Designing a minibinder for a winged helix-turn-helix transcriptional regulator

The target, from Ornithinimicrobium pratense, possibly one domain of the regulator: MGGGRRELVLDPDRQLVLSGGRRAHLTPLEYDVLHALLVEPGRVRDYAELTEQVWGTRHVGEAAQVHSVVKRVRRKLDRIASPVQVQVVHGVGFRAVVQPVAAPTDESGHDQVKGQ

The starting binder: SRNERILRALRRRDPELFRELERILEEYLANPERREEILERAREAFARRNARREREEEGDEEFSAVQDAQAMFNKQLARGLAEEVLRLFRENR

Every structure here is computed, and every statement about binding is a prediction from a modeled interface, not a measurement.

1. Rank the binder's R49A and Q67E variant against the starting sequence: which is predicted to bind more strongly? The variant, which becomes the parent sequence. In binder helix 4, Gln67 lay against target Gln65 and hydrogen-bonded to target Arg72, whereas Glu67 forms a salt bridge with that arginine. Binder position 49, in helix 3, has no lasting contact before or after. The charge pairing is the likelier cause, though neither mutation is tested alone.

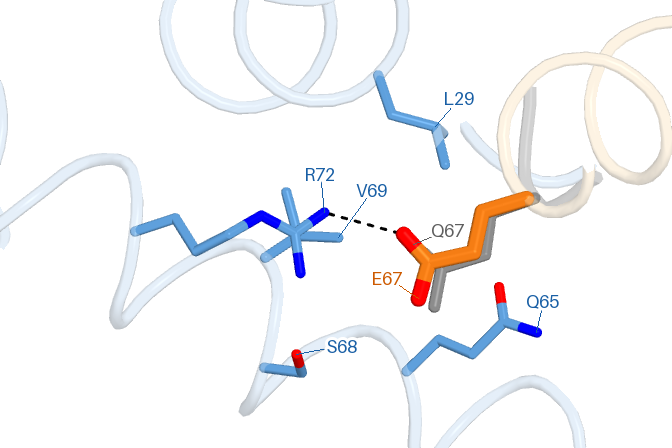
Q67E near target Leu29, Gln65 and Arg72, with the old side chain gray, the new one orange and target residues blue. In every panel, a dashed line is a polar contact in that particular model; the discussion ignores those that don't recur across predictions.

2. What is the predicted verdict on K75F? Detrimental, so the parent sequence stays. Binder Lys75, in helix 4, pairs with target Asp32 and rests against Val54, Trp55 and Gly56. Phenylalanine cannot keep the salt bridge, and in a shifted pose it meets target Thr51, Trp55, Thr57, Glu62 and Val66. Binder Asp68 also loses its hold on target Pro28 and Leu29. The new contacts apparently fail to repay these losses.

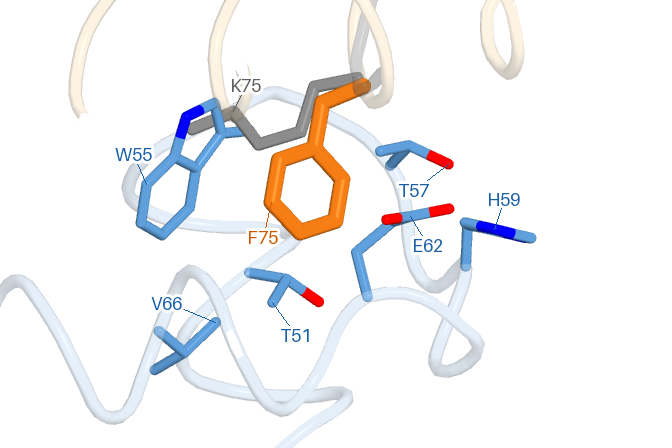
K75F near target Thr51, Trp55 and Val66, with the old binder laid onto the new pose.

3. Is the R5M and R43Y variant expected to bind worse? No, about equally, and the parent sequence is retained. Binder Arg5, in helix 1, hydrogen-bonds to Gln15 on a target strand, and binder Arg43, in helix 3, leans on target His59. Neither replacement keeps a steady contact, which suggests that both interactions are dispensable.

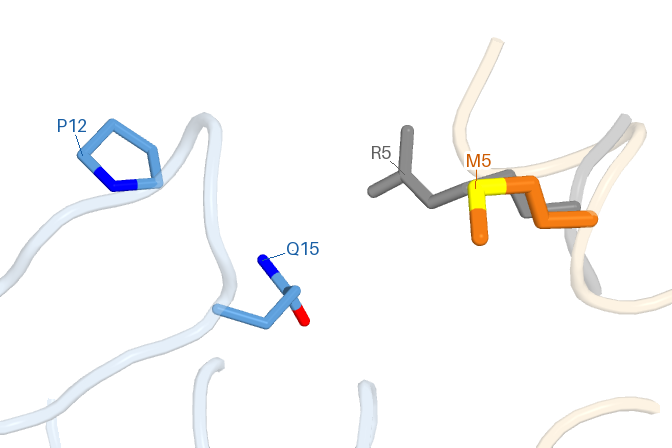
R5M beside target Pro12 and Gln15.

4. Which should bind more strongly, the parent sequence or a variant with R2E, I6A, F63L and E67Y? The parent sequence, by a wide predicted margin, and the variant has no reliable placement. Binder Arg2 and Ile6 had both nestled against target Pro28, with Arg2 also bonding to its backbone and pairing with Asp32. Glu2 would put like charges together, Ala6 offers less hydrophobic surface, and Tyr67 gives up the salt bridge to target Arg72. Binder Phe63 had no regular partner. The blame cannot be divided.

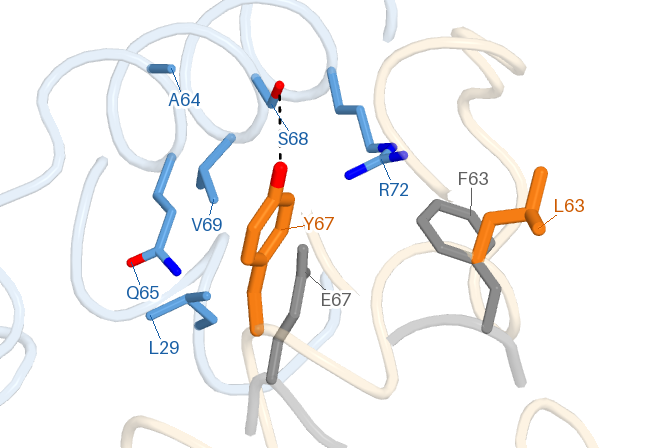
E67Y and F63L near target Leu29, Gln65 and Arg72.

5. How does the prediction judge R5Y with K75Y? Strongly detrimental, and both are dropped. No dependable pose emerges. Binder Arg5's bond to target Gln15 looked expendable in round 3, so suspicion falls on binder position 75, where an aromatic ring again replaces the lysine paired with target Asp32. Tyr5 could also contribute.

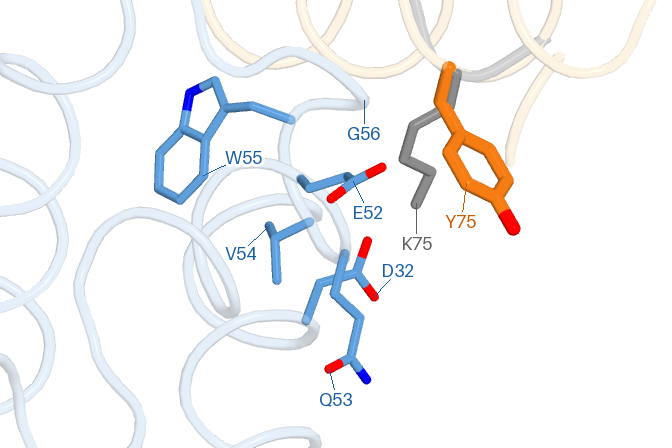
K75Y near target Asp32, Val54 and Trp55, with the variant laid onto the earlier design's pose.

6. Will N74G weaken predicted binding? No, it strengthens it, and the mutation is kept. Binder Asn74, in helix 4, only grazes target Trp55, Gly56 and Thr57, and Gly74 still brushes Trp55 and Gly56. Binder Lys75 gains a backbone-to-backbone hydrogen bond with target Trp55, while contacts from binder Ala71 to target Leu29 and from Lys75 to target Gly56 fade. Removing the side chain may let the backbones approach more closely.

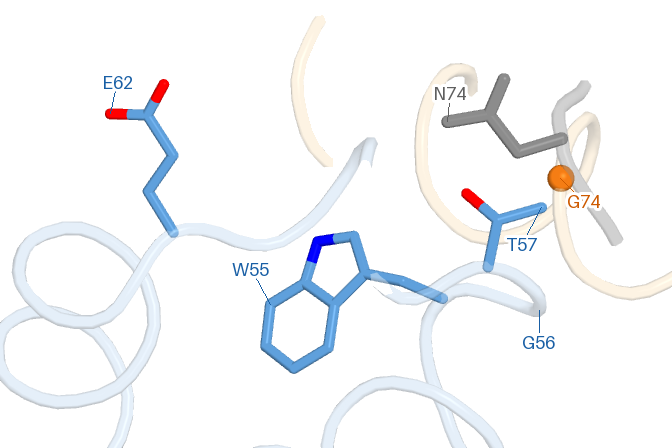
N74G beside target Trp55, Gly56 and Thr57.

7. Set E61R against the parent sequence: which looks the stronger binder in the model? The parent sequence, by far. Binder Glu61, in helix 4, forms salt bridges with target Arg75 and Arg79. Arginine would bring positive charge to an already positive patch, and repulsion plausibly explains why the variant finds no trustworthy pose.

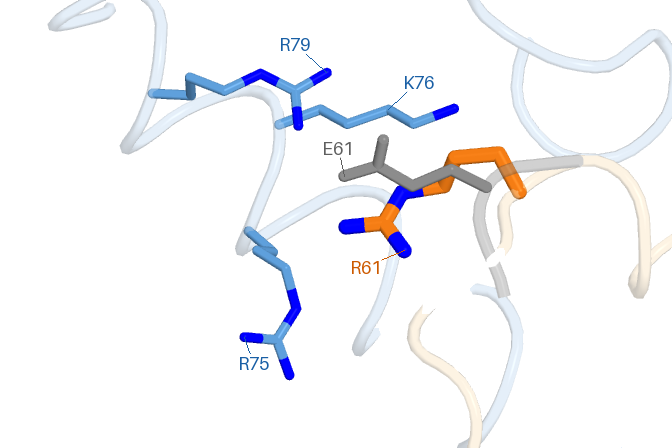
E61R near target Arg75, Lys76 and Arg79.

8. What is the computed verdict on R43Q, E61G, F63Y and E67K together? Highly detrimental, so none is carried forward. The variant cannot be placed with confidence. Binder Glu67 had touched target Leu29 and paired with Arg72, which a lysine would be expected to repel. Gly61 forfeits the bridges to target Arg75 and Arg79, binder Arg43 had lain against target His59, and binder Phe63 had no steady partner. The charge reversal is a reasonable suspect, but it is not isolated.

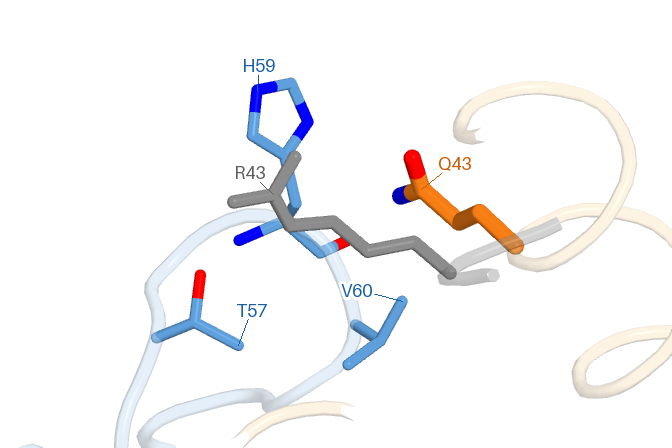
R43Q near target Thr57, His59 and Val60.

9. Is E67D predicted to bind worse? Yes, and glutamate stays. Binder Asp67 keeps the salt bridge with target Arg72 and adds a hydrogen bond to Gln65, but loses the contact with Leu29. Charge alone is therefore not enough. Glutamate's extra methylene probably lets it cover the leucine while reaching the arginine.

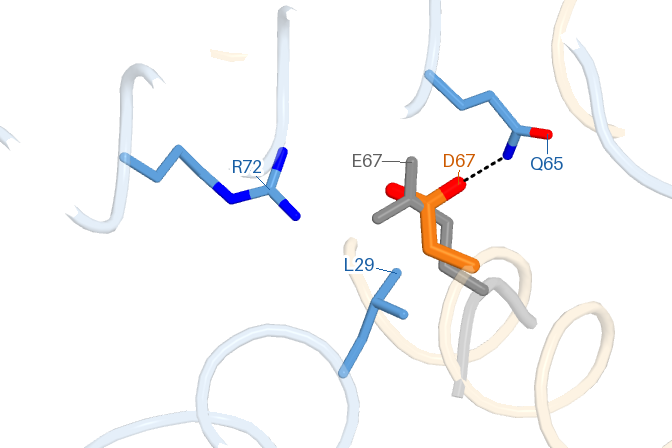
E67D among target Leu29, Gln65 and Arg72.

10. Between D68W and the parent sequence, which has the stronger predicted binding? The parent sequence, by a long way. Binder Asp68, in helix 4, sits against target Pro28 and hydrogen-bonds to the backbone of Leu29, near the start of a target helix. Tryptophan lacks a suitable acceptor and is probably too bulky here. The model settles on no convincing pose for it.

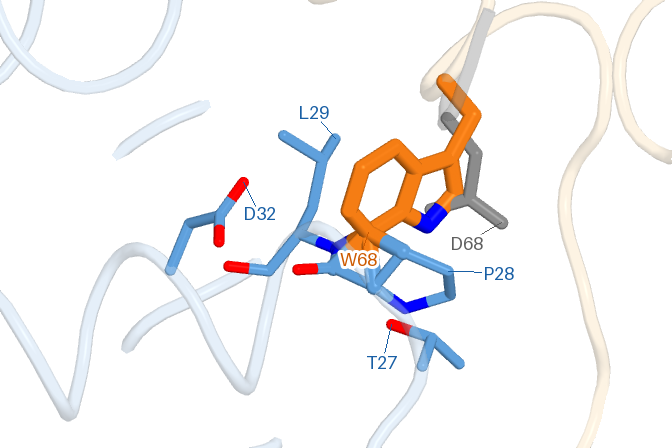
D68W near target Thr27, Pro28, Leu29 and Asp32.

11. What verdict does the model give N50L with D68N? Beneficial, and both join the parent sequence. Binder Asn68 keeps aspartate's contacts with target Pro28 and the Leu29 backbone, so these need no negative charge. In binder helix 3, Leu50 lightly touches target Gln65, where Asn50 had no steady contact. Shedding a charge near target Asp32 may help, but the contacts change too little to explain the gain or credit either mutation.

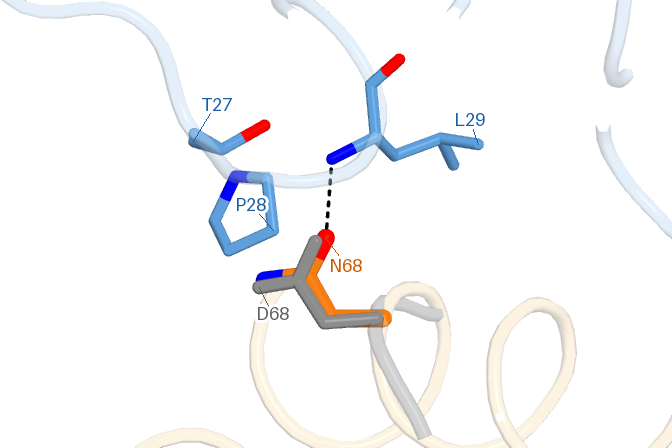
D68N beside target Thr27, Pro28 and Leu29.

12. Should a variant with S64Q, E67V, N68D and A78E bind worse? Yes, far worse by prediction, and it is set aside. Its placement is uncertain. Binder Val67 cannot pair with target Arg72, and Glu78 puts a long, charged side chain where Ala78 fitted against target Gly56. Binder Ser64 had only skimmed target Thr27. Asp68 served in earlier parent sequences, so that reversion alone is unlikely to explain so large a loss.

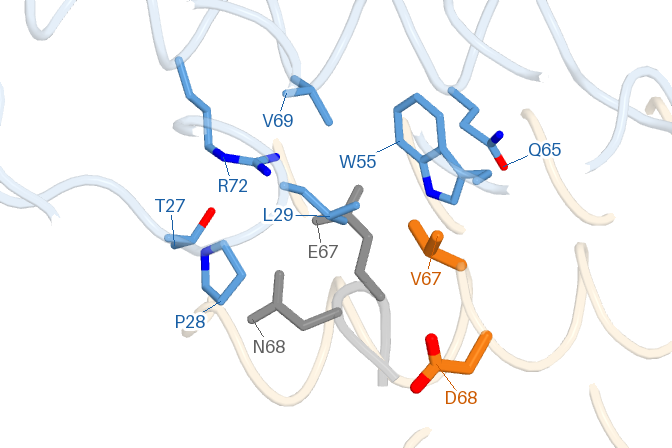
E67V and N68D near target Pro28, Leu29 and Arg72.

13. Rank G59E with Q76E against the parent sequence: which is computed to bind more strongly? The parent sequence, by a large margin. Yet Glu59, in the binder loop before helix 4, forms salt bridges with target Arg75 and Arg79 that glycine could not. Binder position 76 has no steady target contact in either form. The contacts do not explain the loss, and new salt bridges evidently guarantee nothing.

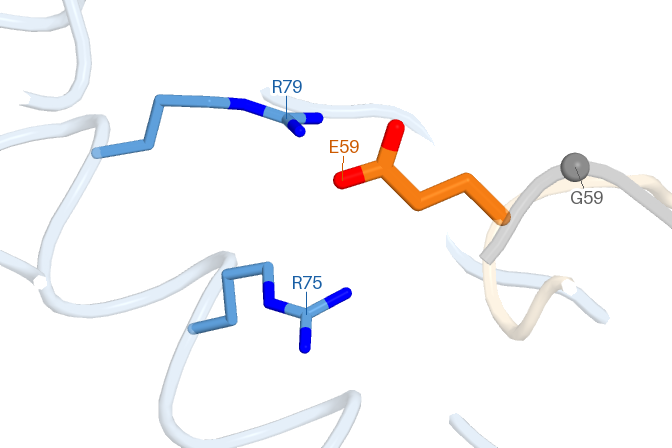
G59E near target Arg75 and Arg79.

14. What is the predicted effect of G59E, E61P, E62A and S64L? Beneficial, and all four are carried forward. Binder Leu64 settles against target Thr27, which serine scarcely reached, and binder Glu59 pairs with target Arg75. Binder Glu58 gains a bridge to target Lys71, while binder Arg43 leaves target Val60. Binder positions 61 and 62 have no steady contact before or after, Glu61's earlier bridges having already lapsed. No single mutation earns the credit, but Glu59 is tolerated here, which casts suspicion on Q76E in round 13.

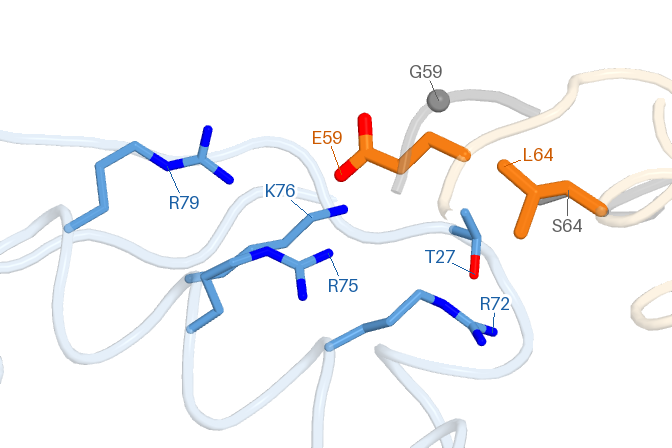
S64L and G59E near target Thr27, Arg72, Arg75 and Arg79.

15. Does the model expect L50N, L64F, Q70K and A78D to weaken binding? Yes, greatly, and the parent sequence stands. No credible pose is found. Binder Gln70 had hydrogen-bonded to target Gln65 and lain against Trp55 and Val60, a setting that may not suit lysine's charge. Binder Phe64 may crowd target Thr27, Asp78 again puts an acid by target Gly56, and Asn50 gives up leucine's faint touch on target Gln65. Their effects cannot be separated.

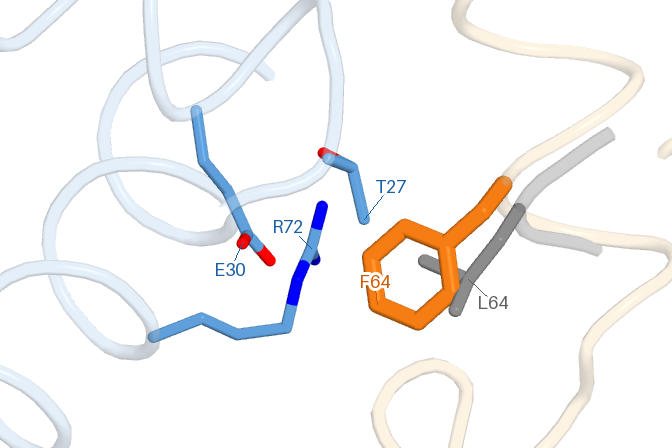
L64F near target Thr27, Glu30 and Arg72, with the variant laid onto the earlier design's pose.

16. Compare E57G with the parent sequence: which appears to bind more strongly in the prediction? The variant, so the mutation is kept. Binder position 57, in the loop, has no steady target contact as either residue, and neighboring Glu58 loses its bridge to target Lys71. These changes do not account for the gain. Glycine may free the loop to rearrange, since Glu58 is now modeled against target Arg72 and Arg75.

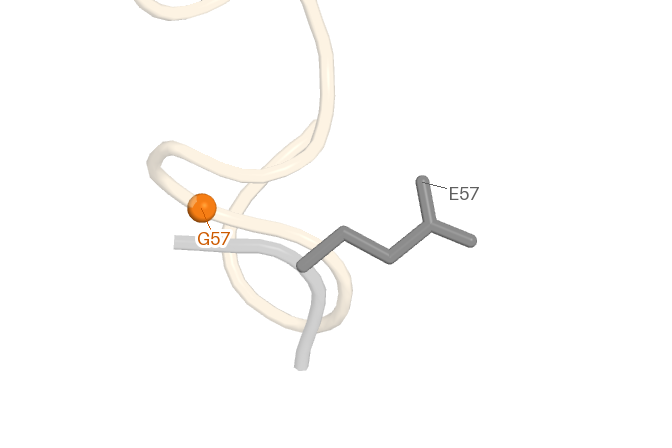
E57G, with the old binder laid onto the new pose and no target residue close enough to be drawn.

The best design overall carries R49A, N50L, E57G, G59E, E61P, E62A, S64L, Q67E, D68N and N74G. It has a confidently modeled interface and is predicted to bind far better than the starting binder.

Its sequence is: SRNERILRALRRRDPELFRELERILEEYLANPERREEILERAREAFARALARREREGEEDPAFLAVENAQAMFGKQLARGLAEEVLRLFRENR

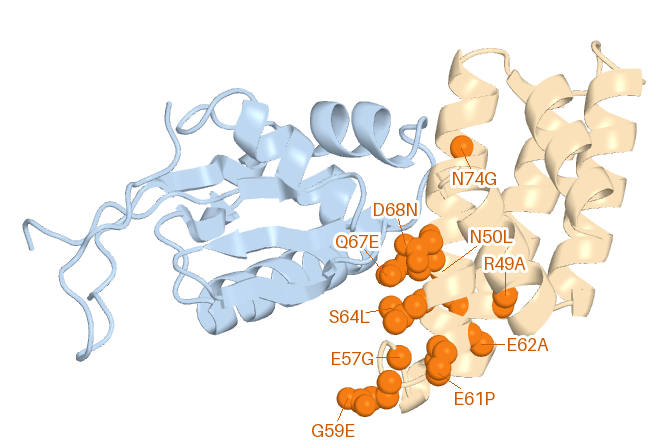
The whole final complex, with the target pale blue, the binder pale orange and side chains that differ from the start shown as orange spheres.

The predictions favor an interface carried mainly by binder helix 4. Its best-supported features are glutamate at 67, spanning target Leu29 and Arg72; a compact hydrogen-bond acceptor such as asparagine at 68, facing the target's Leu29 backbone; glycine at 74; and lysine at 75, pairing with target Asp32 and bonding through its backbone to Trp55.

Other binder contacts persist but are never tested alone: Arg2 with target Pro28 and Asp32, Ile6 with Pro28, Gln70 with Gln65, Ala71 with Trp55 and Ala78 with Gly56. Leucine at binder position 64 arrives only as part of a favorable group. The preceding binder loop fares better with glycine at 57 and presents Glu58 to target Arg72 and Arg75.

The predictions disfavor arginine at binder position 61, a shorter acid at 67, tryptophan at 68 and aromatic rings at 75. On weaker evidence from combined mutations, they also argue against a neutral or positive residue at 67 and acids at 76 or 78.